Interviewer: The target is a MurR/RpiR family transcriptional regulator from Enterococcus, possibly just one domain of it: MLFLTYDPQLNPTELEIYKYISHNIEKVPYMTIRELADEIHFSKTAIWRFCQKFECEGYTDFKFKLKNYLSERKKNSPTKIFR

The starting antibody Fv, numbered sequentially along each chain, is: VH: QVQLQQSDAELVKPGASVKISCKASGYNFTLYFMHWAKQKPEQGLEWIGYIYPLRDSIKYNEKFKGKATLTADKSSSTAYMQLNSLTSEDSAVYFCKRGGGDHWGQGTTLTVSS VL: DIQMTQSPASLSVSVGETVTITCRASENIDEDLAWYQQKQGKSPQLLVYAADHLADGVPSRFSGSGSGTQYSLKINSLQSEDFGSYYCQHSFLGKLTFGGGTRLEIK

The predicted pose of the binder on its target:
């Protein structure tokens, strides 16, 4: 799941957050926590708890790791830099 | 109920070493960072470092590299901090703190007396 | 590395007054900010997380606010049990960064 090597066992709320992020993975690293919370209709607390399941202390840590994940994924993809 | 129980206060001589323990209960010890912080009397909190037992990873504040050594025993759910080459500047209260919430040990007072 | 500048360093006030403590981050921390209260001889206790969410059991006279690089903790109608030290805190990639602290003393 994203940058984890294991299944973090998400509850229903966390799974909804995960689904949004997965479908918007290029956009999320540039969203503020307020923008994300408003978009997905969950509290900042729910997002913060979700980040904990991904070995992050908070949302800024999560965004940084997500950016790195996308960067690594692009390096390992055959020549799709200009999508 | 999450609890962090630290070892008792220590009175030691300069040049000695000390090992402070932090025993965790009420949660899965391996899934959370264990942080350590220093607080000299009437002063602020200073982060020392963390140990992350799930990945056996450790990070130090540069200021404490060589001074502090962090370890963990997964079987006893206990984190340790060893402080070496003690001086009066090391006299402080030391806290363990779990990541991902608000869980602090009660503090361990270290007094280094010449 | 992110720096946290907390002000004021100390404040002498009377019971019933309203107090505001500020914390400035050297860069945008996107509301990843906590406030702690510490009584003399005790461990810190969480007051606010995610910039403006009160921790369980914290009285409603406490409130947090802010975004980007500027954050505040407000204590309305100060009570005698509110005297002590206050710290803001941010974490990034496992590193904890505390503000310098604010000592709140009875006038």
């Amino acid at each position: 799941m994203l940058f984890l090597t294991y299944d973090p066992q998400l509850n229903p709320t966390e799974l909804e957050i995960y689904k949004y992020i997965s479908h918007n993975i290029e956009k999320v690293p540039y969203m503020t926590i307020r923008e994300l919370a408003d978009e997905i209709h969950f509290s900042k607390t729910a997002i913060w708890r979700f980040c904990q399941k991904f070995e992050c202390e908070g949302y800024t840590d999560f965004k940084f790791k997500l950016k790195n994940y996308l960067s690594e994924r692009k390096k390992n993809s055959p020549t799709k830099i200009f999508r | 109920q999450v609890q962090l129980q630290q070892s008792d206060a220590e009175l030691v001589k300069p040049g000695a070493s000390v090992k402070i323990s932090c025993k965790a209960s009420g949660y899965n010890f391996t899934l959370y960072f264990m942080h350590w912080a220093k607080q000299k009397p009437e002063q602020g909190l200073e982060w020392i470092g963390y140990i992350y037992p799930l990945r056996d990873s450790i990070k130090y504040n540069e200021k404490f590299k060589g001074k502090a050594t962090l370890t963990a025993d997964k079987s006893s759910s206990t984190a340790y901090m060893q402080l070496n080459s003690l001086t009066s500047e090391d006299s402080a209260v030391y806290f363990c703190k779990r990541g991902g919430g608000d869980h602090w040990g009660q503090g361990t007072t270290l007094t280094v007396s010449s | 590395d992110i720096q946290m500048t907390q002000s004021p360093a100390s404040l002498s006030v009377s019971v019933g007054e309203t107090v505001t403590i500020t914390c400035r981050a050297s860069e945008n921390i996107d509301e990843d900010l906590a406030w702690y209260q510490q009584k003399q001889g005790k461990s810190p206790q969480l007051l606010v997380y995610a910039a403006d969410h009160l921790a369980d059991g914290v009285p409603s006279r406490f409130s947090g606010s802010g975004s980007g690089t500027q954050y505040s903790l407000k204590i309305n109608s100060l009570q005698s049990e509110d005297f002590g030290s206050y710290y803001c805190q941010h974490s990034f990639l496992g590193k904890l960064t505390f503000g310098g602290g604010t000592r709140l003393e009875i006038k």

Designer: Every structure and binding effect here is computed, not measured.

Interviewer: One candidate has glutamine in place of light-chain Asp52 and serine in place of light-chain Phe92. Where does it stand against the parent sequence, our starting design?

Designer: Far behind in predicted binding. In the parent, Asp52 in CDR-L2 forms a salt bridge with target Lys44, while Phe92 in CDR-L3 rests against target Thr60, Asp61 and Phe64. The candidate cannot be placed reliably, and losing either the charge or the ring could be responsible. The parent stays.

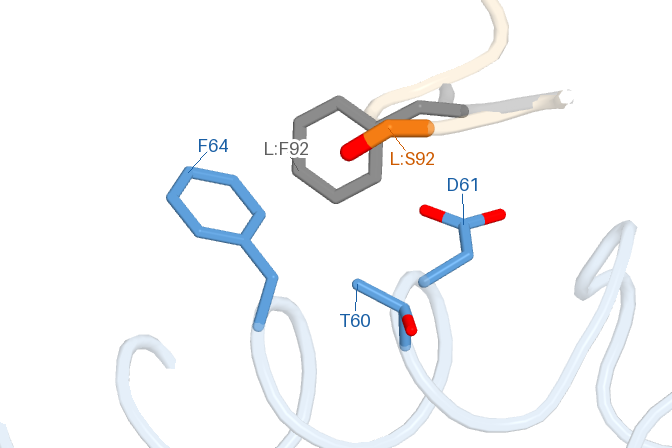
Serine (orange) in place of light-chain Phe92 (gray), with target Thr60, Asp61 and Phe64 (blue). Dashes in these pictures mark polar contacts in a single prediction; the discussion ignores those that don't recur across predictions.

Interviewer: With methionine in place of heavy-chain Leu54 and asparagine in place of light-chain His90, is it a poorer binder?

Designer: Yes, it is predicted to be poorer, so neither edit stays. Leu54 only grazes target Tyr6 and Glu55, and His90 grazes target Thr60. Such faint contacts don't explain the loss, and the new complex is too uncertain to interpret.

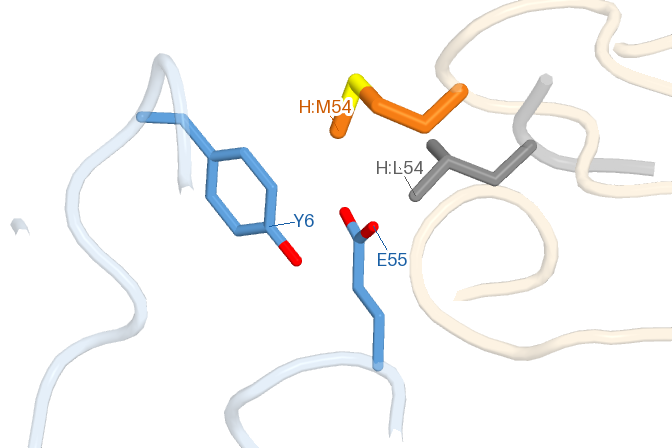
Methionine in place of heavy-chain Leu54, with target Tyr6 and Glu55.

Interviewer: Take tyrosine in place of heavy-chain Arg55 and glutamate in place of light-chain Asp30. Stronger or weaker?

Designer: Much weaker, as modelled, and we keep the parent. Arg55 in CDR-H2 pairs with target Glu55. Asp30 in CDR-L1 nestles against target Thr32, Ile33 and Tyr59, hydrogen-bonds to the Ile33 backbone and forms a salt bridge with Lys63. Glutamate may be too long for that niche, but tyrosine also removes a charge, and no dependable structure emerges.

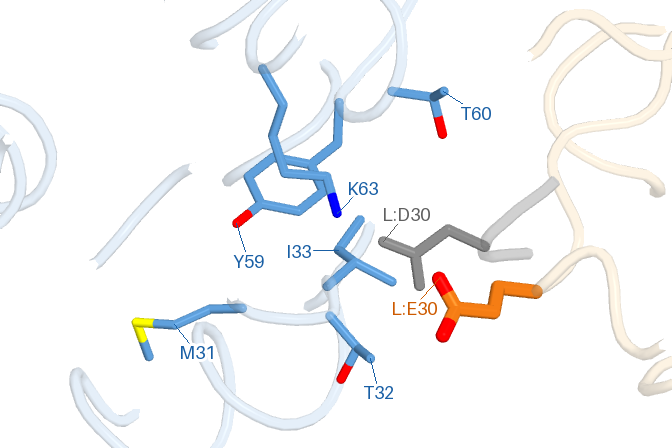
Glutamate in place of light-chain Asp30, with target Thr32, Ile33, Tyr59 and Lys63.

Interviewer: What is the net effect of isoleucine in place of light-chain Leu93?

Designer: A net loss in predicted binding, so leucine stays. It lies against target Phe64, and its backbone hydrogen-bonds to target Asp61. Isoleucine branches closer to the backbone, which might disturb that fit, although its placement is unresolved.

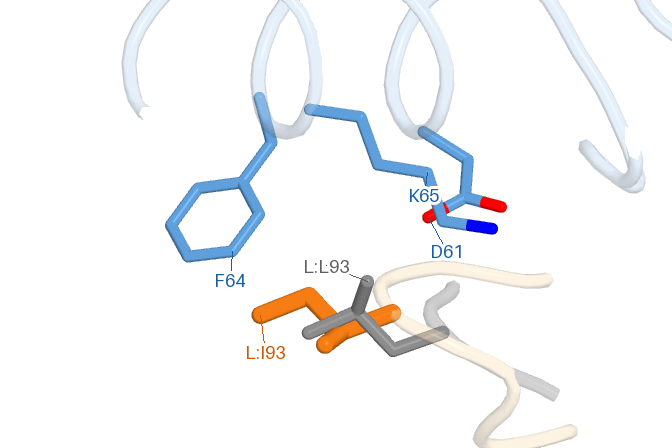
Isoleucine in place of light-chain Leu93, with target Asp61 and Phe64.

Interviewer: Does arginine in place of heavy-chain Tyr52, with threonine in place of light-chain Asp52, bind more tightly?

Designer: No, computed binding is essentially unchanged, and the parent stands. Arginine turns tyrosine's hydrogen bond with target Glu55 into a salt bridge and also bonds to target Tyr6. Threonine makes the opposite exchange at target Lys44, from salt bridge to hydrogen bond. The effects may cancel.

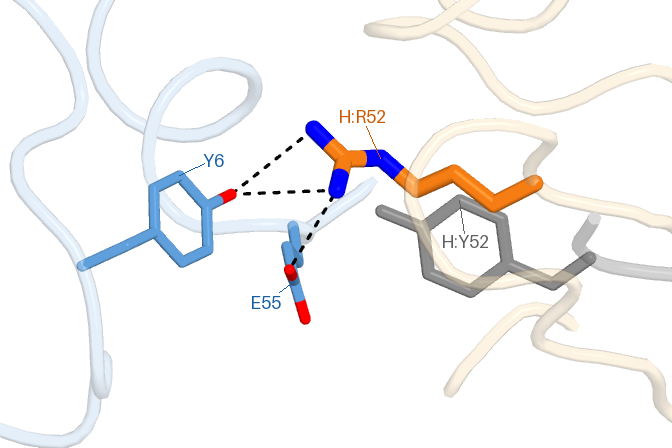
Arginine in place of heavy-chain Tyr52, with target Tyr6 and Glu55.

Interviewer: Consider histidine in place of heavy-chain Phe33 and valine in place of heavy-chain Gly101. Gain, loss or neutral?

Designer: A predicted gain, and this becomes the parent sequence. Histidine in CDR-H1 makes less contact with target Glu57 than phenylalanine does. In CDR-H3, however, valine presses against target Trp48, which glycine hardly reaches. Light-chain Ala50 also meets Trp48, and light-chain Asp52 adds a salt bridge to target Arg34. Covering the tryptophan's nonpolar ring plausibly helps, though neither edit is isolated.

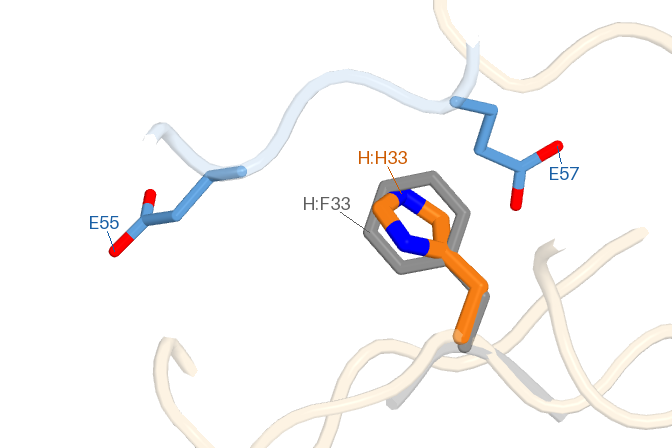
Histidine in place of heavy-chain Phe33, with target Glu55 and Glu57.

Interviewer: Where does aspartate in place of light-chain Tyr49, with proline in place of light-chain Asp52, stand?

Designer: Behind the parent in the predictions, so both are dropped. Tyr49, a framework residue, leans on target Thr45, which aspartate scarcely touches. Proline gives up the salt bridges to target Arg34 and Lys44 and may also strain the loop.

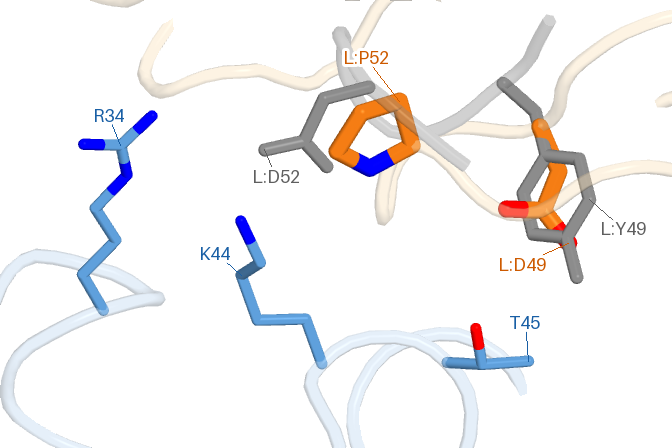
Aspartate and proline in place of light-chain Tyr49 and Asp52, with target Arg34, Lys44 and Thr45.

Interviewer: Is the candidate with alanine in place of heavy-chain Gly100 a poorer binder?

Designer: No, it is predicted to be better, and it becomes the parent. Glycine only brushes target Gln52 and Glu57. Alanine sits against Glu57 and hydrogen-bonds to it through the backbone, and heavy-chain His33 closes in too. The methyl group may fill a gap and steady CDR-H3, outweighing lost contacts such as light-chain Ala50's backbone bond to target Lys44.

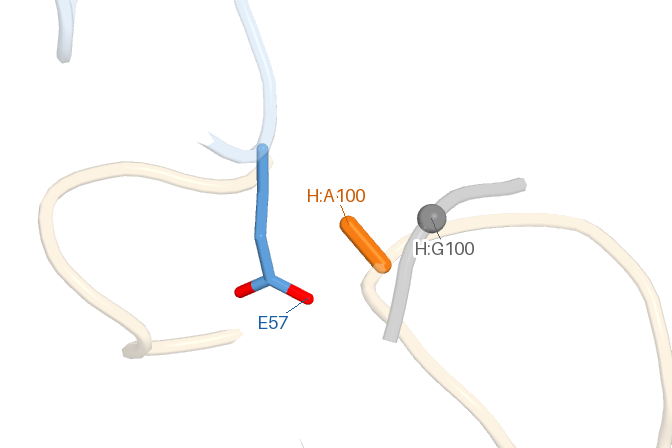
Alanine in place of heavy-chain Gly100, with target Glu57 and the old binder laid onto the new pose.

Interviewer: Aspartate in place of light-chain Ile29, and phenylalanine in place of light-chain His53: stronger or weaker?

Designer: Far weaker by prediction, so the parent stays. Phenylalanine keeps histidine's contact with target Thr45 but cannot make its hydrogen bond. Either residue at position 29 just skims target Thr60. The contacts hardly explain so large a loss; perhaps isoleucine supports CDR-L1 from within, where a charge would be unwelcome.

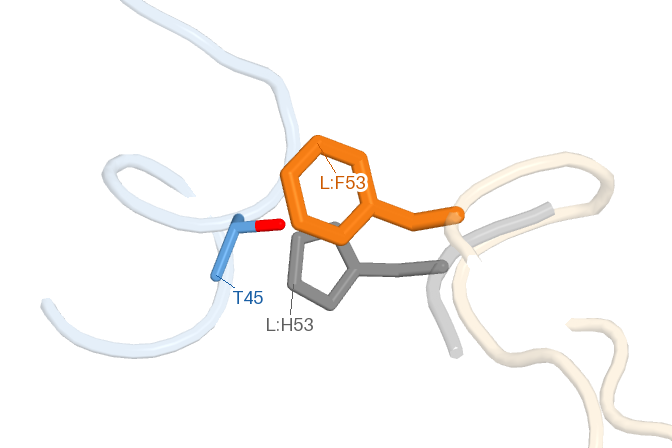
Phenylalanine in place of light-chain His53, with target Thr45.

Interviewer: What is the net effect of arginine in place of heavy-chain His33 and aspartate in place of heavy-chain Arg55?

Designer: A large computed loss, and neither is kept. Arginine retains histidine's contact with target Glu57 and adds a salt bridge, but brings its positive charge near target Lys65. Aspartate loses the salt bridge to target Glu55 and finds no stable partner. Repulsion could contribute at either site.

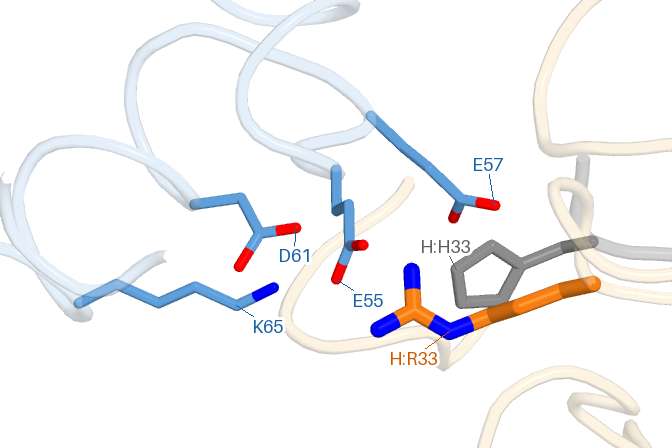
Arginine in place of heavy-chain His33, with target Glu55, Glu57 and Lys65.

Interviewer: With histidine in place of heavy-chain Arg55 and lysine in place of light-chain Tyr49, does it bind more tightly?

Designer: Yes, it is expected to, and it is the new parent. Histidine holds target Glu55 by a hydrogen bond instead of a salt bridge. Lysine gives up tyrosine's contacts with target Trp48 and Arg49 and only grazes Thr45. Those changes don't explain a gain. It may come from target Gln52, which now meets heavy-chain Tyr32 and hydrogen-bonds to the backbone of heavy-chain Leu31.

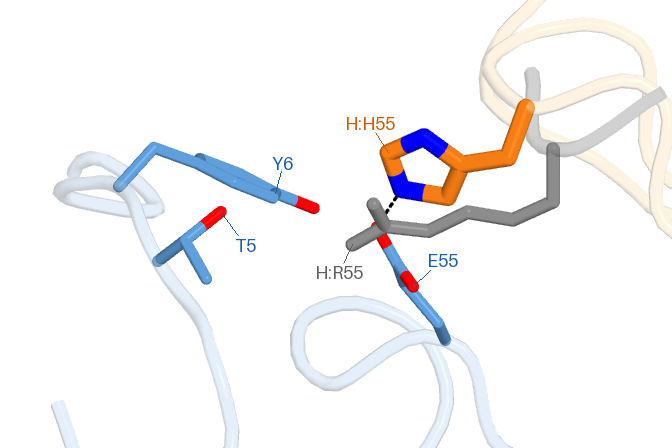
Histidine in place of heavy-chain Arg55, with target Tyr6 and Glu55.

Interviewer: How would you label tyrosine in place of light-chain Glu31: gain, loss or neutral?

Designer: A predicted loss, so glutamate stays. Both residues lie against target Ile33 and Arg34, and tyrosine also covers Lys44, but only glutamate forms salt bridges with Arg34 and Lys44. Light-chain Gly66 loses its backbone bond to Arg34 as well. This basic patch appears to value charge over bulk.

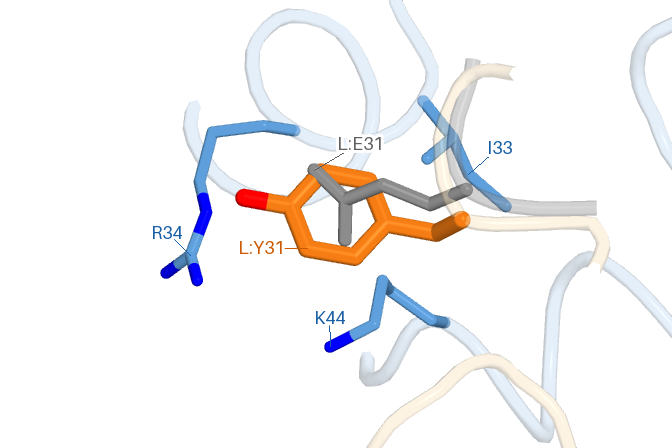
Tyrosine in place of light-chain Glu31, with target Ile33, Arg34 and Lys44.

Interviewer: Where does leucine in place of light-chain Phe92, with tryptophan in place of light-chain Leu93, stand?

Designer: Behind the parent, as computed, and we set it aside. Both positions still touch target Thr60, and position 93 keeps its backbone bond there and its contact with target Phe64. Nothing local explains the loss, though heavy-chain Leu31 no longer bonds to target Gln52.

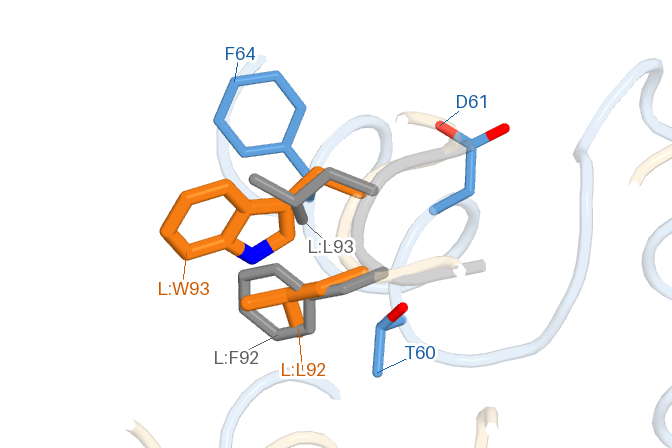
Leucine and tryptophan in place of light-chain Phe92 and Leu93, with target Thr60, Asp61 and Phe64.

Interviewer: Is glutamine in place of heavy-chain Tyr32, with glycine in place of heavy-chain Ala100, a poorer binder?

Designer: Yes, poorer in the model, so the parent holds. Glutamine scarcely reaches target Gln52, where tyrosine fits closely, and heavy-chain Leu31 loses its bond there. Glycine surrenders alanine's contact and backbone bond with target Glu57. New CDR-L3 contacts apparently don't compensate. This agrees with alanine's earlier advantage, though both edits may contribute.

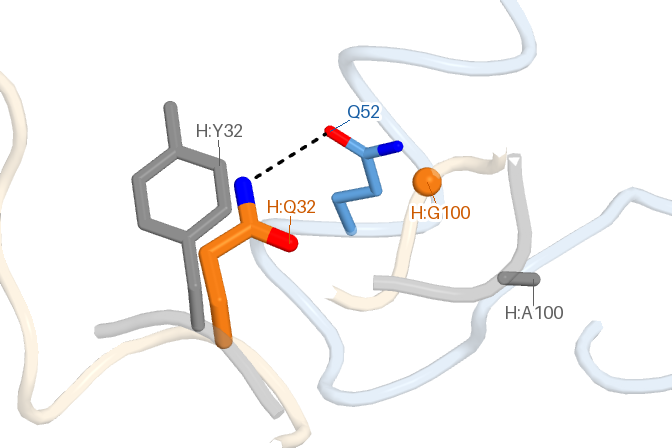
Glutamine and glycine in place of heavy-chain Tyr32 and Ala100, with target Gln52 and the old binder laid onto the new pose.

Interviewer: Take arginine in place of light-chain Asp32 and tyrosine in place of light-chain Ser91. Stronger or weaker?

Designer: Predicted to be much weaker, and neither stays. Asp32 touches target Trp48 and hydrogen-bonds to the backbone of target Tyr59 and Thr60, plus the Thr60 side chain. Ser91 lightly touches Trp48, Glu57 and Thr60. Both replacements are bulkier and may crowd this area, but there is no trustworthy structure to check.

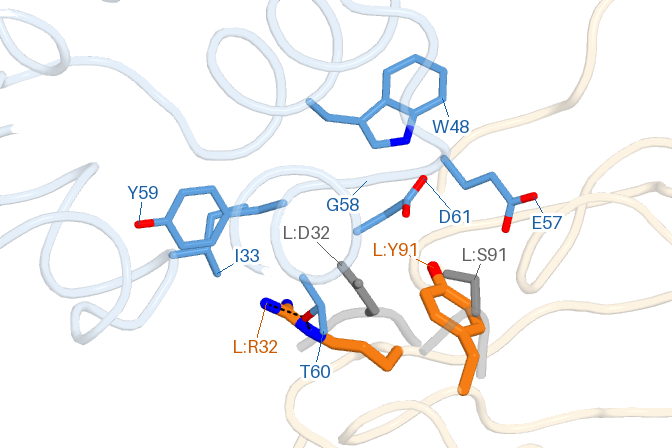
Arginine and tyrosine in place of light-chain Asp32 and Ser91, with target Trp48, Glu57, Tyr59 and Thr60.

Interviewer: What is the net effect of glycine in place of light-chain Asp30 and serine in place of light-chain Asp52?

Designer: A large loss in predicted binding, so the parent stays. Glycine cannot reproduce aspartate's bonds to target Ile33 and Lys63, and serine cannot form salt bridges with target Arg34 and Lys44. The candidate's placement is uncertain. Threonine at position 52 is tolerated in an earlier pairing, which hints that Asp30 matters more.

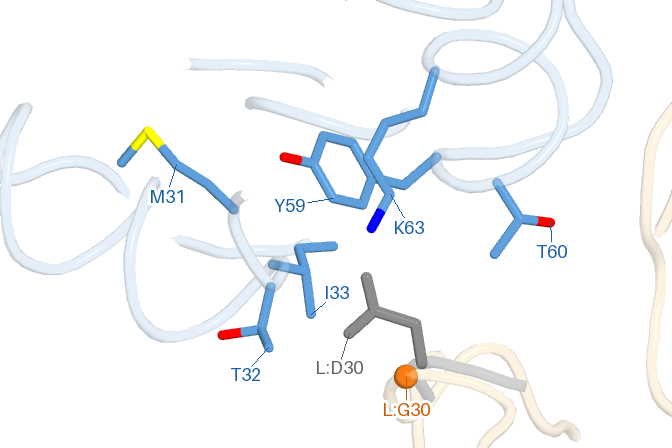
Glycine in place of light-chain Asp30, with target Thr32, Ile33, Tyr59 and Lys63 and the candidate laid onto the earlier design's pose.

Interviewer: Which design is best overall?

Designer: The one with heavy-chain His33, His55, Ala100 and Val101 and light-chain Lys49. Its interface is modelled with confidence, and its predicted binding is far better than the starting design's. Its sequence is: VH: QVQLQQSDAELVKPGASVKISCKASGYNFTLYHMHWAKQKPEQGLEWIGYIYPLHDSIKYNEKFKGKATLTADKSSSTAYMQLNSLTSEDSAVYFCKRGAVDHWGQGTTLTVSS VL: DIQMTQSPASLSVSVGETVTITCRASENIDEDLAWYQQKQGKSPQLLVKAADHLADGVPSRFSGSGSGTQYSLKINSLQSEDFGSYYCQHSFLGKLTFGGGTRLEIK

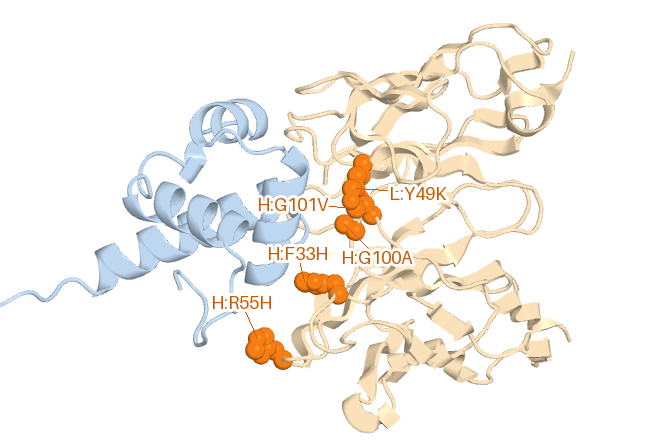
The whole final complex, with the target pale blue, the binder pale orange and side chains that differ from the start as orange spheres.

Interviewer: What does this target want from a binder?

Designer: The predictions favor an acidic light chain. Asp30 and Asp32 offer short side chains that bond to the target's backbone, while Asp30, Glu31 and Asp52 answer target Lys63, Arg34 and Lys44. Light-chain Phe92 and Leu93 supply nonpolar cover for target Thr60 and Phe64.

On the heavy chain, they favor small nonpolar side chains in CDR-H3, with Ala100 against target Glu57 and Val101 against target Trp48. They also favor an aromatic ring at position 32 beside target Gln52, and histidine at 55 bonding to target Glu55.

They argue against stripping charge from the light chain's CDR-L1 acids, branching its residue 93 near the backbone, or returning heavy-chain Ala100 to glycine. Crowding light-chain positions 32 and 91 or putting an acid beside target Glu55 also looks risky. Only the preferences at light-chain 31 and 93 and heavy-chain 100 rest on single edits; the others are inferred from paired edits and modelled contacts.